# Tuning an antibody Fv against 7-methyl-GTP pyrophosphatase

The target is 7-methyl-GTP pyrophosphatase from Gammaproteobacteria. The site spans one face of a helix, a neighboring strand and the loops beside them.

Target sequence: MNATSPPSKPIILASSSRYRQQLLQRLNISFTACAPDIDEQPEQGEIASQLAYRLATAKAYALSPLHPEALIIGSDQVAALDDQILTKPLDKTTAFSQLQHCQGRQVTFFTGLCVLDSKLQQHKTIVEPVVVKFRELTDPEIQDYIEQEQPLDCAGSFKCEGLGIALFEYINSQDPNTLIGLPLIQLVNLLKEFGVGCGSFLTTSNYPI

Starting Fv: VH: QVQLQESGPGLVKPSETLSLTCTVSGFSMSKYFIHWVRQAPGKGLEWLGVISSSGDSKYNTPFTSRLTISVDTSKNQFSLKLSSVTAADTAVYYCARFYMGLLDHWGQGTLVTVSS VL: EIVLTQSPDFQSVTPKEKVTITCRASQSLGLDLHWYQQKPDQSPKLLIKHATLLESGIPSRFSGSGSGTDFTLTINSLEAEDAATYYCQQNNQKLTTFGQGTKLEIK

Modelled complex:
């Protein structure tokens, strides 16, 4: 009797982020990206890690009705300086003020990751922290960075994948992909728990191309 | 406004079938699952089962032989039938809306007494 | 099946007192543990979601903490209206389970 795998479930990435899409492609699995539409405002008293947990979960569940027999991946990233959530600055004056407050200090990025089986309505969500230590920066250095990178749509007023790397003294992370937007090592673990082997390059794959 | 309302007979004779409905409003049935939970007098909450608007269901193991949960989307109604009832089935029966692993809205409950 | 065990089963309490209720899960839940309040002759009401997050409209004297297998519901400065039964709840693969309940009564 042949032991054949059942047809694989579709995998949905609940994200409009091209960075998360590019990161997920590295696992060599087929997926479809769909933008979730949720209210991302913090609730009263919600700290950054709780917000990242809840929003990652909510993004996955937002697509559940449209994809009733799928694995849905949700993710969200929240930056904090101590107990203050850092938001997108939207203008240069606010970006300057944010970087003035961050220089010489540690900012923690909390990245939530959820995998939801929509047929079973079963999910698992984790939050992975990344600590970023900023260099001590002078006001002219901060101004120069803002003029060159124009990071006005980025929480915390920097882009680590661009010139922002020059602002850091170090990044303390278990996974270099997490700060970019998706904790890939942990995603491999979660996908295994939901029956998807990302090590298929070591075995014969059942997923059609 | 999200509302769930249970209805059905208050008294059922032993060995007969208990039949309840849950009428829902204020939300899209296609986006949520409905759970049934009961509570015997003076006791804790006992989960019975869950159903989607497409009719996908799962029952708590002790009830699999006696319980049927169904849906009629044209009437905005979910239904519960429990066959071969005994006095042990006397309880308040609730329907509740499932979202993100939790039950965020509950009906008022309806008491069903099994007595001859 | 995941078993949720609450402690205590019953507690007689004094107004303005700090009250703590625990829930222990038979396996790790992460943050996916929820708390409900049931006043006499009422339906259960969602109180705390995802271990720590208050539902809209719930007084700030209520708080939740814990993760994994050990969870706590705290009432800071109990009020008379908080006399109720409290339940923890989880869901795994469509199987929902509740703790056995903790009844709080005013002395």

All structures and effects on binding here are computed rather than measured, and may be mistaken. Numbering runs sequentially along each chain, without an antibody scheme.

At the start, heavy-chain M100 lies against target T57, A58 and Y61 on the helix, while light-chain L31 and D32 meet target Y53. Heavy-chain F33 and F98 touch target Q121, and CDR-L3 follows target K119 to Q122.

## Light-chain hydrogen bonds to glutamines

Light-chain T52→S, in CDR-L2, has no predicted effect on binding to the target. Serine keeps the hydroxyl and its hydrogen bond to target Q50, so the methyl group appears dispensable. Target Y53 gains a contact with light-chain H50 and loses its hydrogen bond to the light-chain L31 backbone. The starting Fv remains the working design.

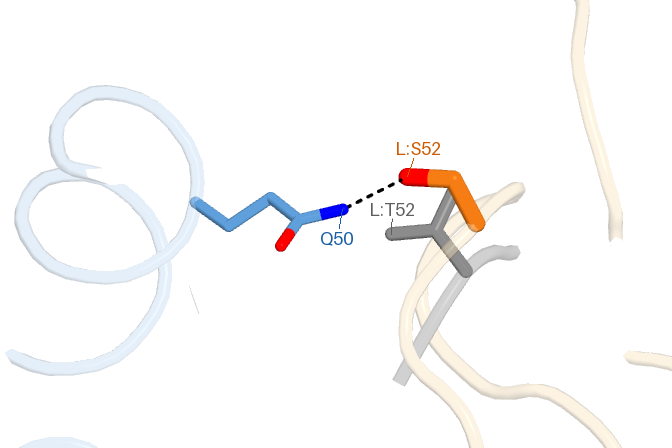
Light-chain T52→S beside target Q50, with the old side chain gray, the new one orange and the target blue. Here and below, any dashes link polar atoms that lie close in one sampled model; the text counts only contacts that most of the models share.

In the light-chain N91→V design, predicted recognition of the target is poorer than in the working design. This CDR-L3 asparagine hydrogen-bonds to the backbone of target Q121, whereas valine has no polar group and only grazes that residue. The missing bond is a plausible cause, though heavy-chain K31 also leaves target P65. N91 stays.

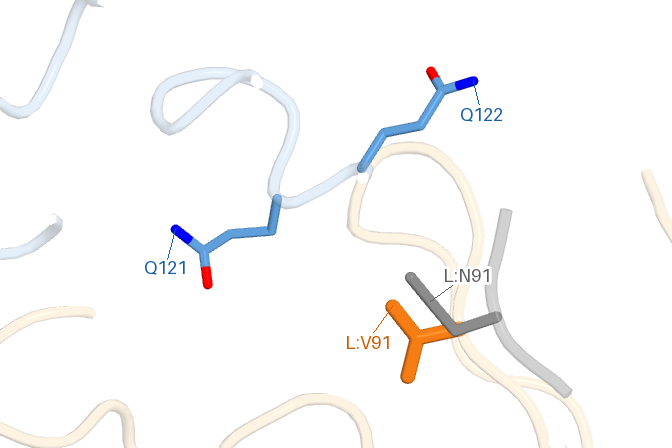
Light-chain N91→V with target Q121 and Q122.

## The heavy-chain rim

The heavy-chain S30→G design's modelled binding parallels that of the working design. Both residues merely brush target P65 from CDR-H1, which suggests that the side chain contributes little. Light-chain Q93 loses its packing against target Q122, and the change is not kept.

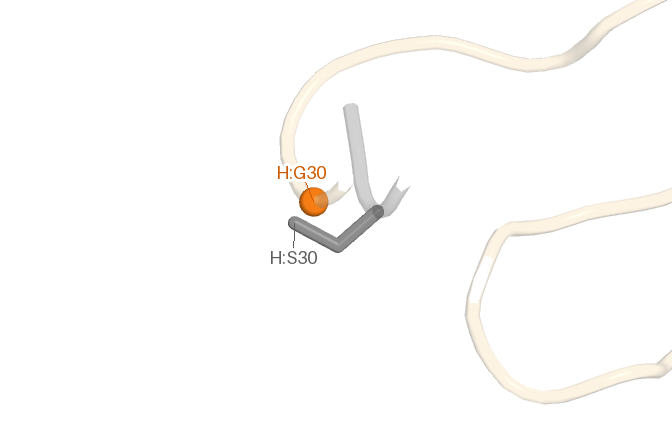
Heavy-chain S30→G, with no target residue near enough to draw.

Heavy-chain D56→N, in CDR-H2, is predicted to favor binding. Aspartate has no stable target contact, and asparagine only skims target P68 and K119, while light-chain Q93 again stops packing against target Q122. These contacts hardly explain the gain, though removing a negative charge may ease repulsion from target E69. This becomes the working design.

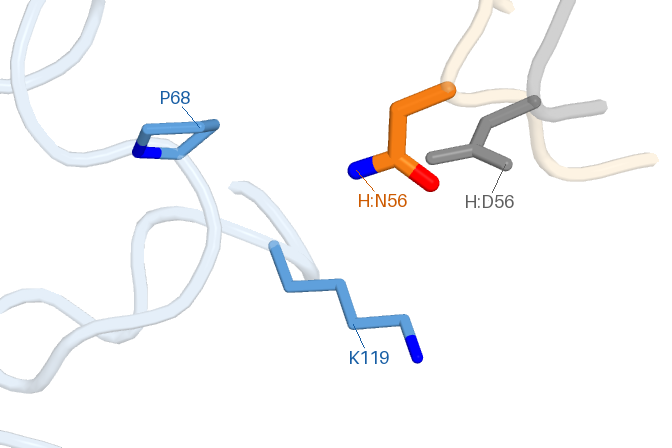
Heavy-chain D56→N with target P68 and K119.

## CDR-L1 and CDR-L3 along the helix and strand

With light-chain G30→E, computed recognition of the target is about equal to the working design's. Glutamate rests against target Y53, which the CDR-L1 glycine scarcely reaches, and light-chain Q93 picks up target K124. The added contact brings no clear benefit, so glycine stays.

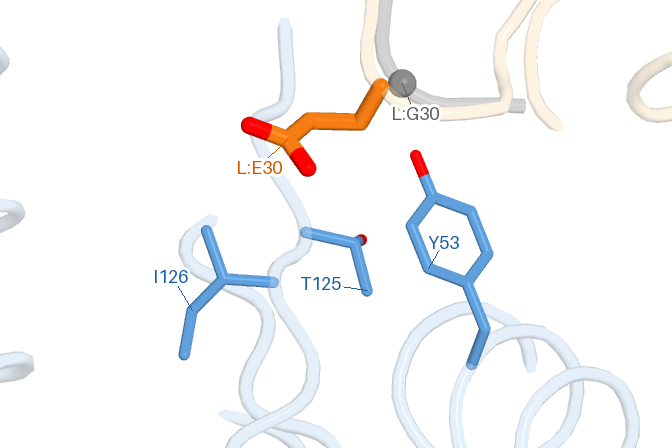
Light-chain G30→E with target Y53, T125 and I126.

The light-chain Q93→L design underperforms the working design in predicted binding. Glutamine here only brushes target Q122. With leucine, the backbones of both this residue and light-chain K94 hydrogen-bond to it, so the contacts do not account for the decline. A nonpolar side chain may simply suit this largely polar patch less well. Q93 is retained.

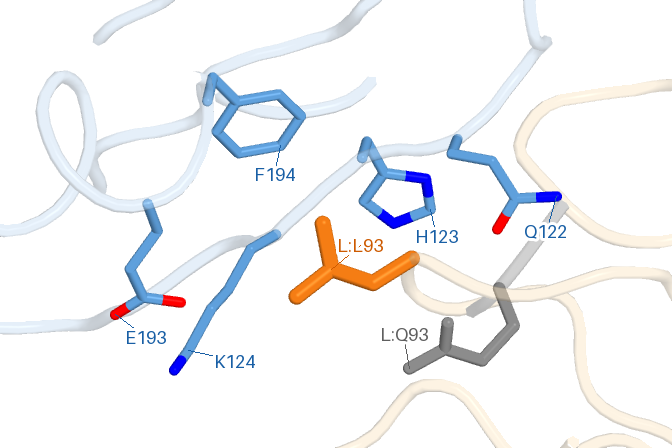
Light-chain Q93→L with target Q122, H123, K124, E193 and F194.

Light-chain N92→D is computed to be strongly unfavorable for binding. Asparagine lightly touches target Q122, H123 and K124, while aspartate reaches only Q122. Its CDR-L3 neighbors gain contacts, but heavy-chain F98 comes off target Q121 and light-chain D32 no longer packs against target Y53. The new charge may shift the Fv away from more valuable contacts, and the change is dropped.

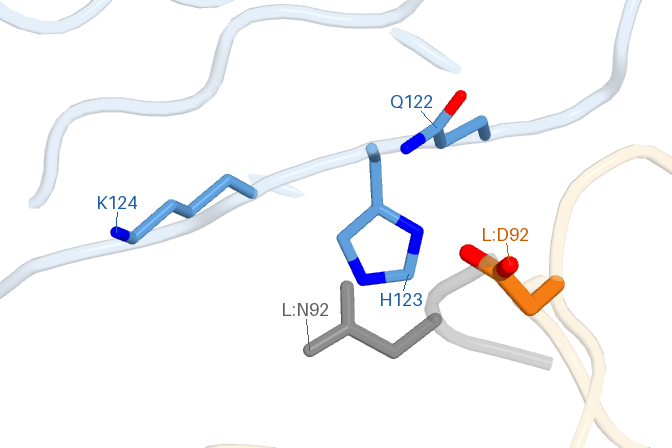
Light-chain N92→D with target Q122, H123 and K124.

## The heavy-chain center

In the heavy-chain F33→D design, predicted recognition is far poorer than in the working design. The CDR-H1 phenylalanine sits against target Q121, but with aspartate the Fv cannot be placed reliably. A likely cost is burying a charge where there was a nonpolar surface. The working design is unchanged.

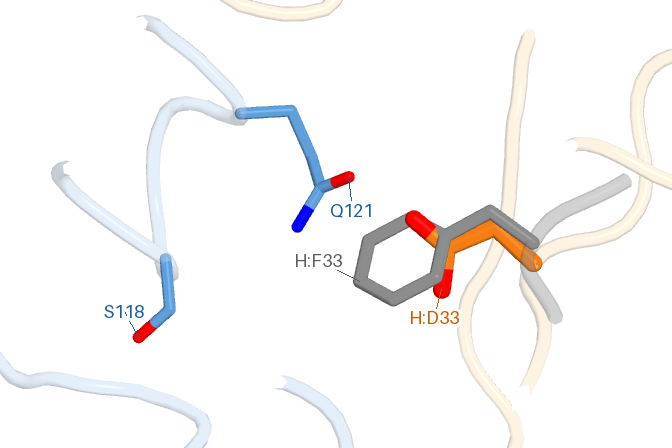
Heavy-chain F33→D with target S118 and Q121.

The heavy-chain M100→L design's expected binding falls far short of the working design's. From CDR-H3, methionine spans target T57, A58 and Y61, and the shorter, branched leucine misses T57. Heavy-chain F98 also loses target Q121, although heavy-chain F33 gains target P65. Hydrophobicity alone seems insufficient here, and leucine is set aside.

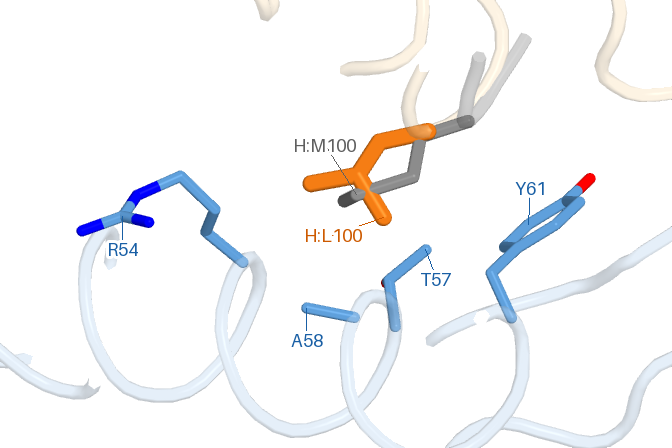
Heavy-chain M100→L with target R54, T57, A58 and Y61.

Heavy-chain M100→F is predicted to be unfavorable for binding. The ring keeps target A58 and Y61 and trades T57 for R54. Heavy-chain F33 gains target S64 and P65, and light-chain L53 gains target E43, which may soften the loss relative to leucine. Both replacements give up target T57 and separate heavy-chain F98 from target Q121, suggesting that a slender, flexible chain fits best. M100 stays.

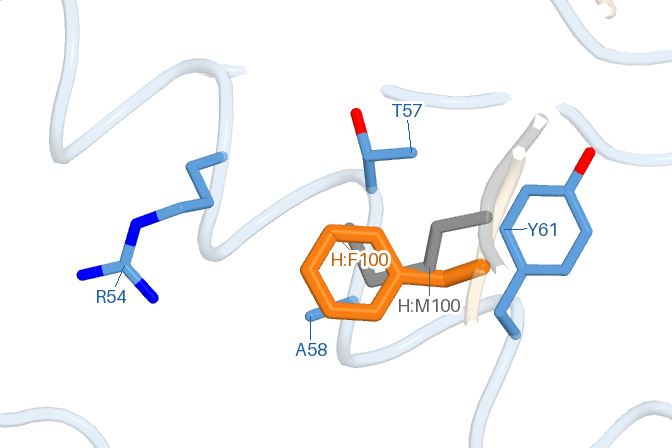
Heavy-chain M100→F with target R54, T57, A58 and Y61.

## Across the light-chain loops

With light-chain K94→R, modelled recognition is much poorer than in the working design. There, the CDR-L3 lysine only skims target L120 and Q122. Arginine settles against L120, and light-chain N92 gains a hydrogen bond to target Q122. Neither contacts nor net charge explain so large a decline. Lysine is kept.

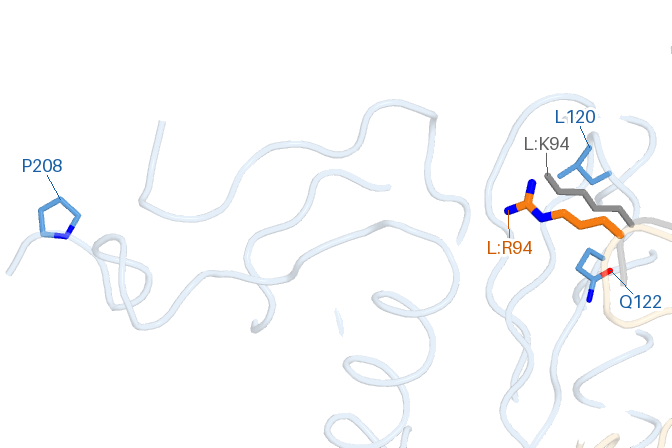
Light-chain K94→R with target L120, Q122 and P208.

The light-chain D32→L design greatly underperforms the working design in computed binding. This CDR-L1 aspartate lies against target Y53 and H123 and hydrogen-bonds to both, linking helix and strand. Leucine's side chain can make neither bond, which may be why no dependable binding arrangement emerges. D32 stays.

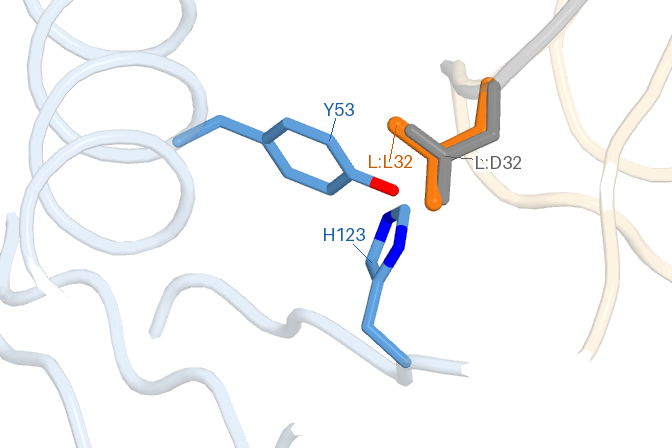
Light-chain D32→L, overlaid on the working design's pose, with target Y53 and H123.

Light-chain N91→S is expected to weaken binding. Serine loses the hydrogen bond to the target Q121 backbone and finds no lasting contact in its place. Taken with the valine result, this suggests that the position needs both polarity and reach in this working design. Asparagine remains.

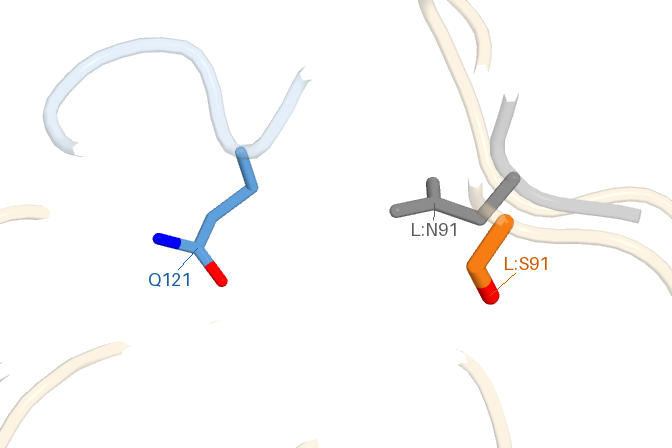
Light-chain N91→S with target Q121.

In the light-chain L31→D design, predicted recognition is far below the working design's. The CDR-L1 leucine covers target Q50 and Y53, and its backbone hydrogen-bonds to Y53. With aspartate the placement of the Fv is uncertain, but a small, charged group is presumably a poor partner for the tyrosine ring. The change is discarded.

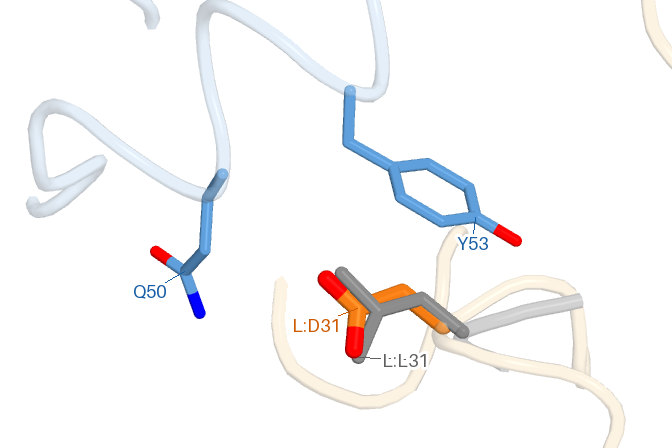
Light-chain L31→D with target Q50 and Y53.

The light-chain L53→W design's modelled binding trails the working design's by a wide margin. Leucine in CDR-L2 leans on target E46, while tryptophan yields no trustworthy complex. The indole may be too bulky for the space beside this target loop. L53 is retained.

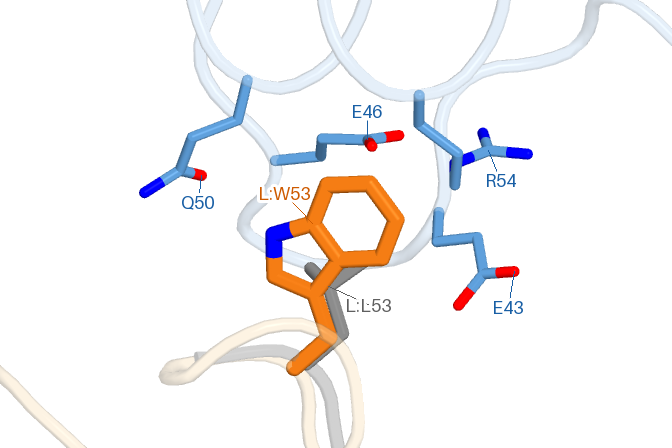
Light-chain L53→W, overlaid on the working design's pose, with target E43, E46, Q50 and R54.

## CDR-H1 and CDR-L1 at either end of the strand

Heavy-chain F33→V is predicted to be favorable for binding. Phenylalanine contacts target Q121, whereas valine fits against both L120 and Q121. The heavy-chain K31 backbone now hydrogen-bonds to target Q121, heavy-chain V50 meets target L120, and heavy-chain N56 hydrogen-bonds to target E69. Light-chain N91 loses its bond to the target Q121 backbone, so that bond is not indispensable.

A smaller side chain probably lets the heavy chain sit closer, and the aspartate result suggests that it should also be nonpolar. V33 joins N56 in the working design.

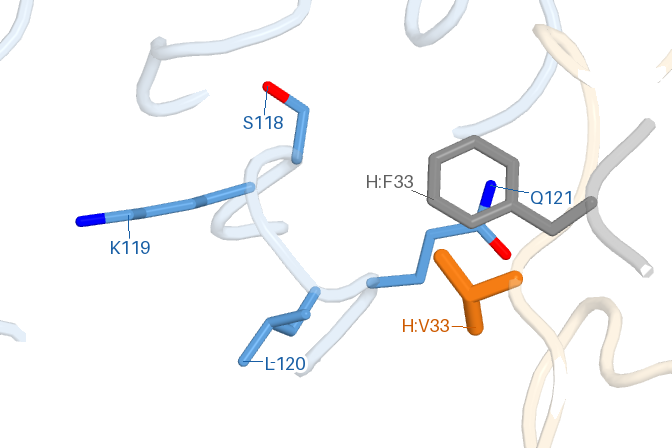
Heavy-chain F33→V with target S118, K119, L120 and Q121.

With light-chain G30→E on this new background, predicted recognition roughly matches the working design's. Glycine hardly reaches target Y53, while glutamate lies against Y53 and I126. However, light-chain D32 loses its hydrogen bond and packing with target Y53, so gains and losses may cancel. Glycine stays.

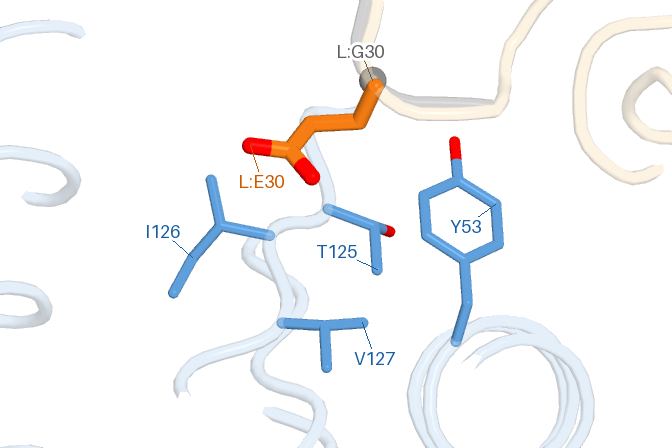
Light-chain G30→E with target Y53, T125, I126 and V127.

## The whole interface

The best design carries heavy-chain D56→N and F33→V. Its predicted binding is far better than that of the starting Fv, and its interface is modelled with confidence.

Final Fv: VH: QVQLQESGPGLVKPSETLSLTCTVSGFSMSKYVIHWVRQAPGKGLEWLGVISSSGNSKYNTPFTSRLTISVDTSKNQFSLKLSSVTAADTAVYYCARFYMGLLDHWGQGTLVTVSS VL: EIVLTQSPDFQSVTPKEKVTITCRASQSLGLDLHWYQQKPDQSPKLLIKHATLLESGIPSRFSGSGSGTDFTLTINSLEAEDAATYYCQQNNQKLTTFGQGTKLEIK

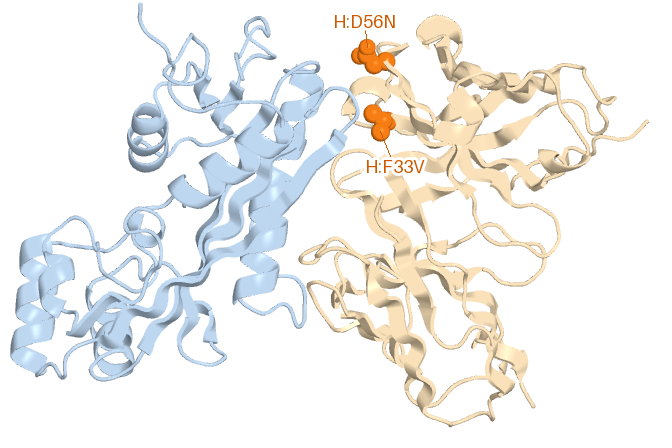
The final complex, with the target pale blue, the Fv pale orange, and heavy-chain V33 and N56 as orange spheres.

On the heavy chain, the predictions favor a small nonpolar residue at position 33 against target L120 and Q121, and a neutral amide at 56 beside target E69. They also favor methionine at heavy-chain 100 across target T57, A58 and Y61. Contact between heavy-chain F98 and target Q121 looks worth preserving, since every design seen to lose it is predicted to bind less well.

On the light chain, they favor leucine at 31 against target Q50 and Y53, aspartate at 32 bridging target Y53 and H123, and leucine at 53 against target E46. CDR-L3 fares best with its original N91, N92, Q93 and K94. In the final model, light-chain Q93 hydrogen-bonds to target E193 and, through its backbone, to the target strand. Light-chain positions 30 and 52 and heavy-chain 30 tolerate the changes tried, without benefit.

The predictions disfavor aspartate at heavy-chain 33 and light-chain 31 and 92, a bulky ring at light-chain 53, and nonpolar replacements at light-chain 32, 91 and 93. Even conservative changes such as heavy-chain M100→L and light-chain K94→R carry a large predicted cost, and added contacts alone are no assurance of a better design.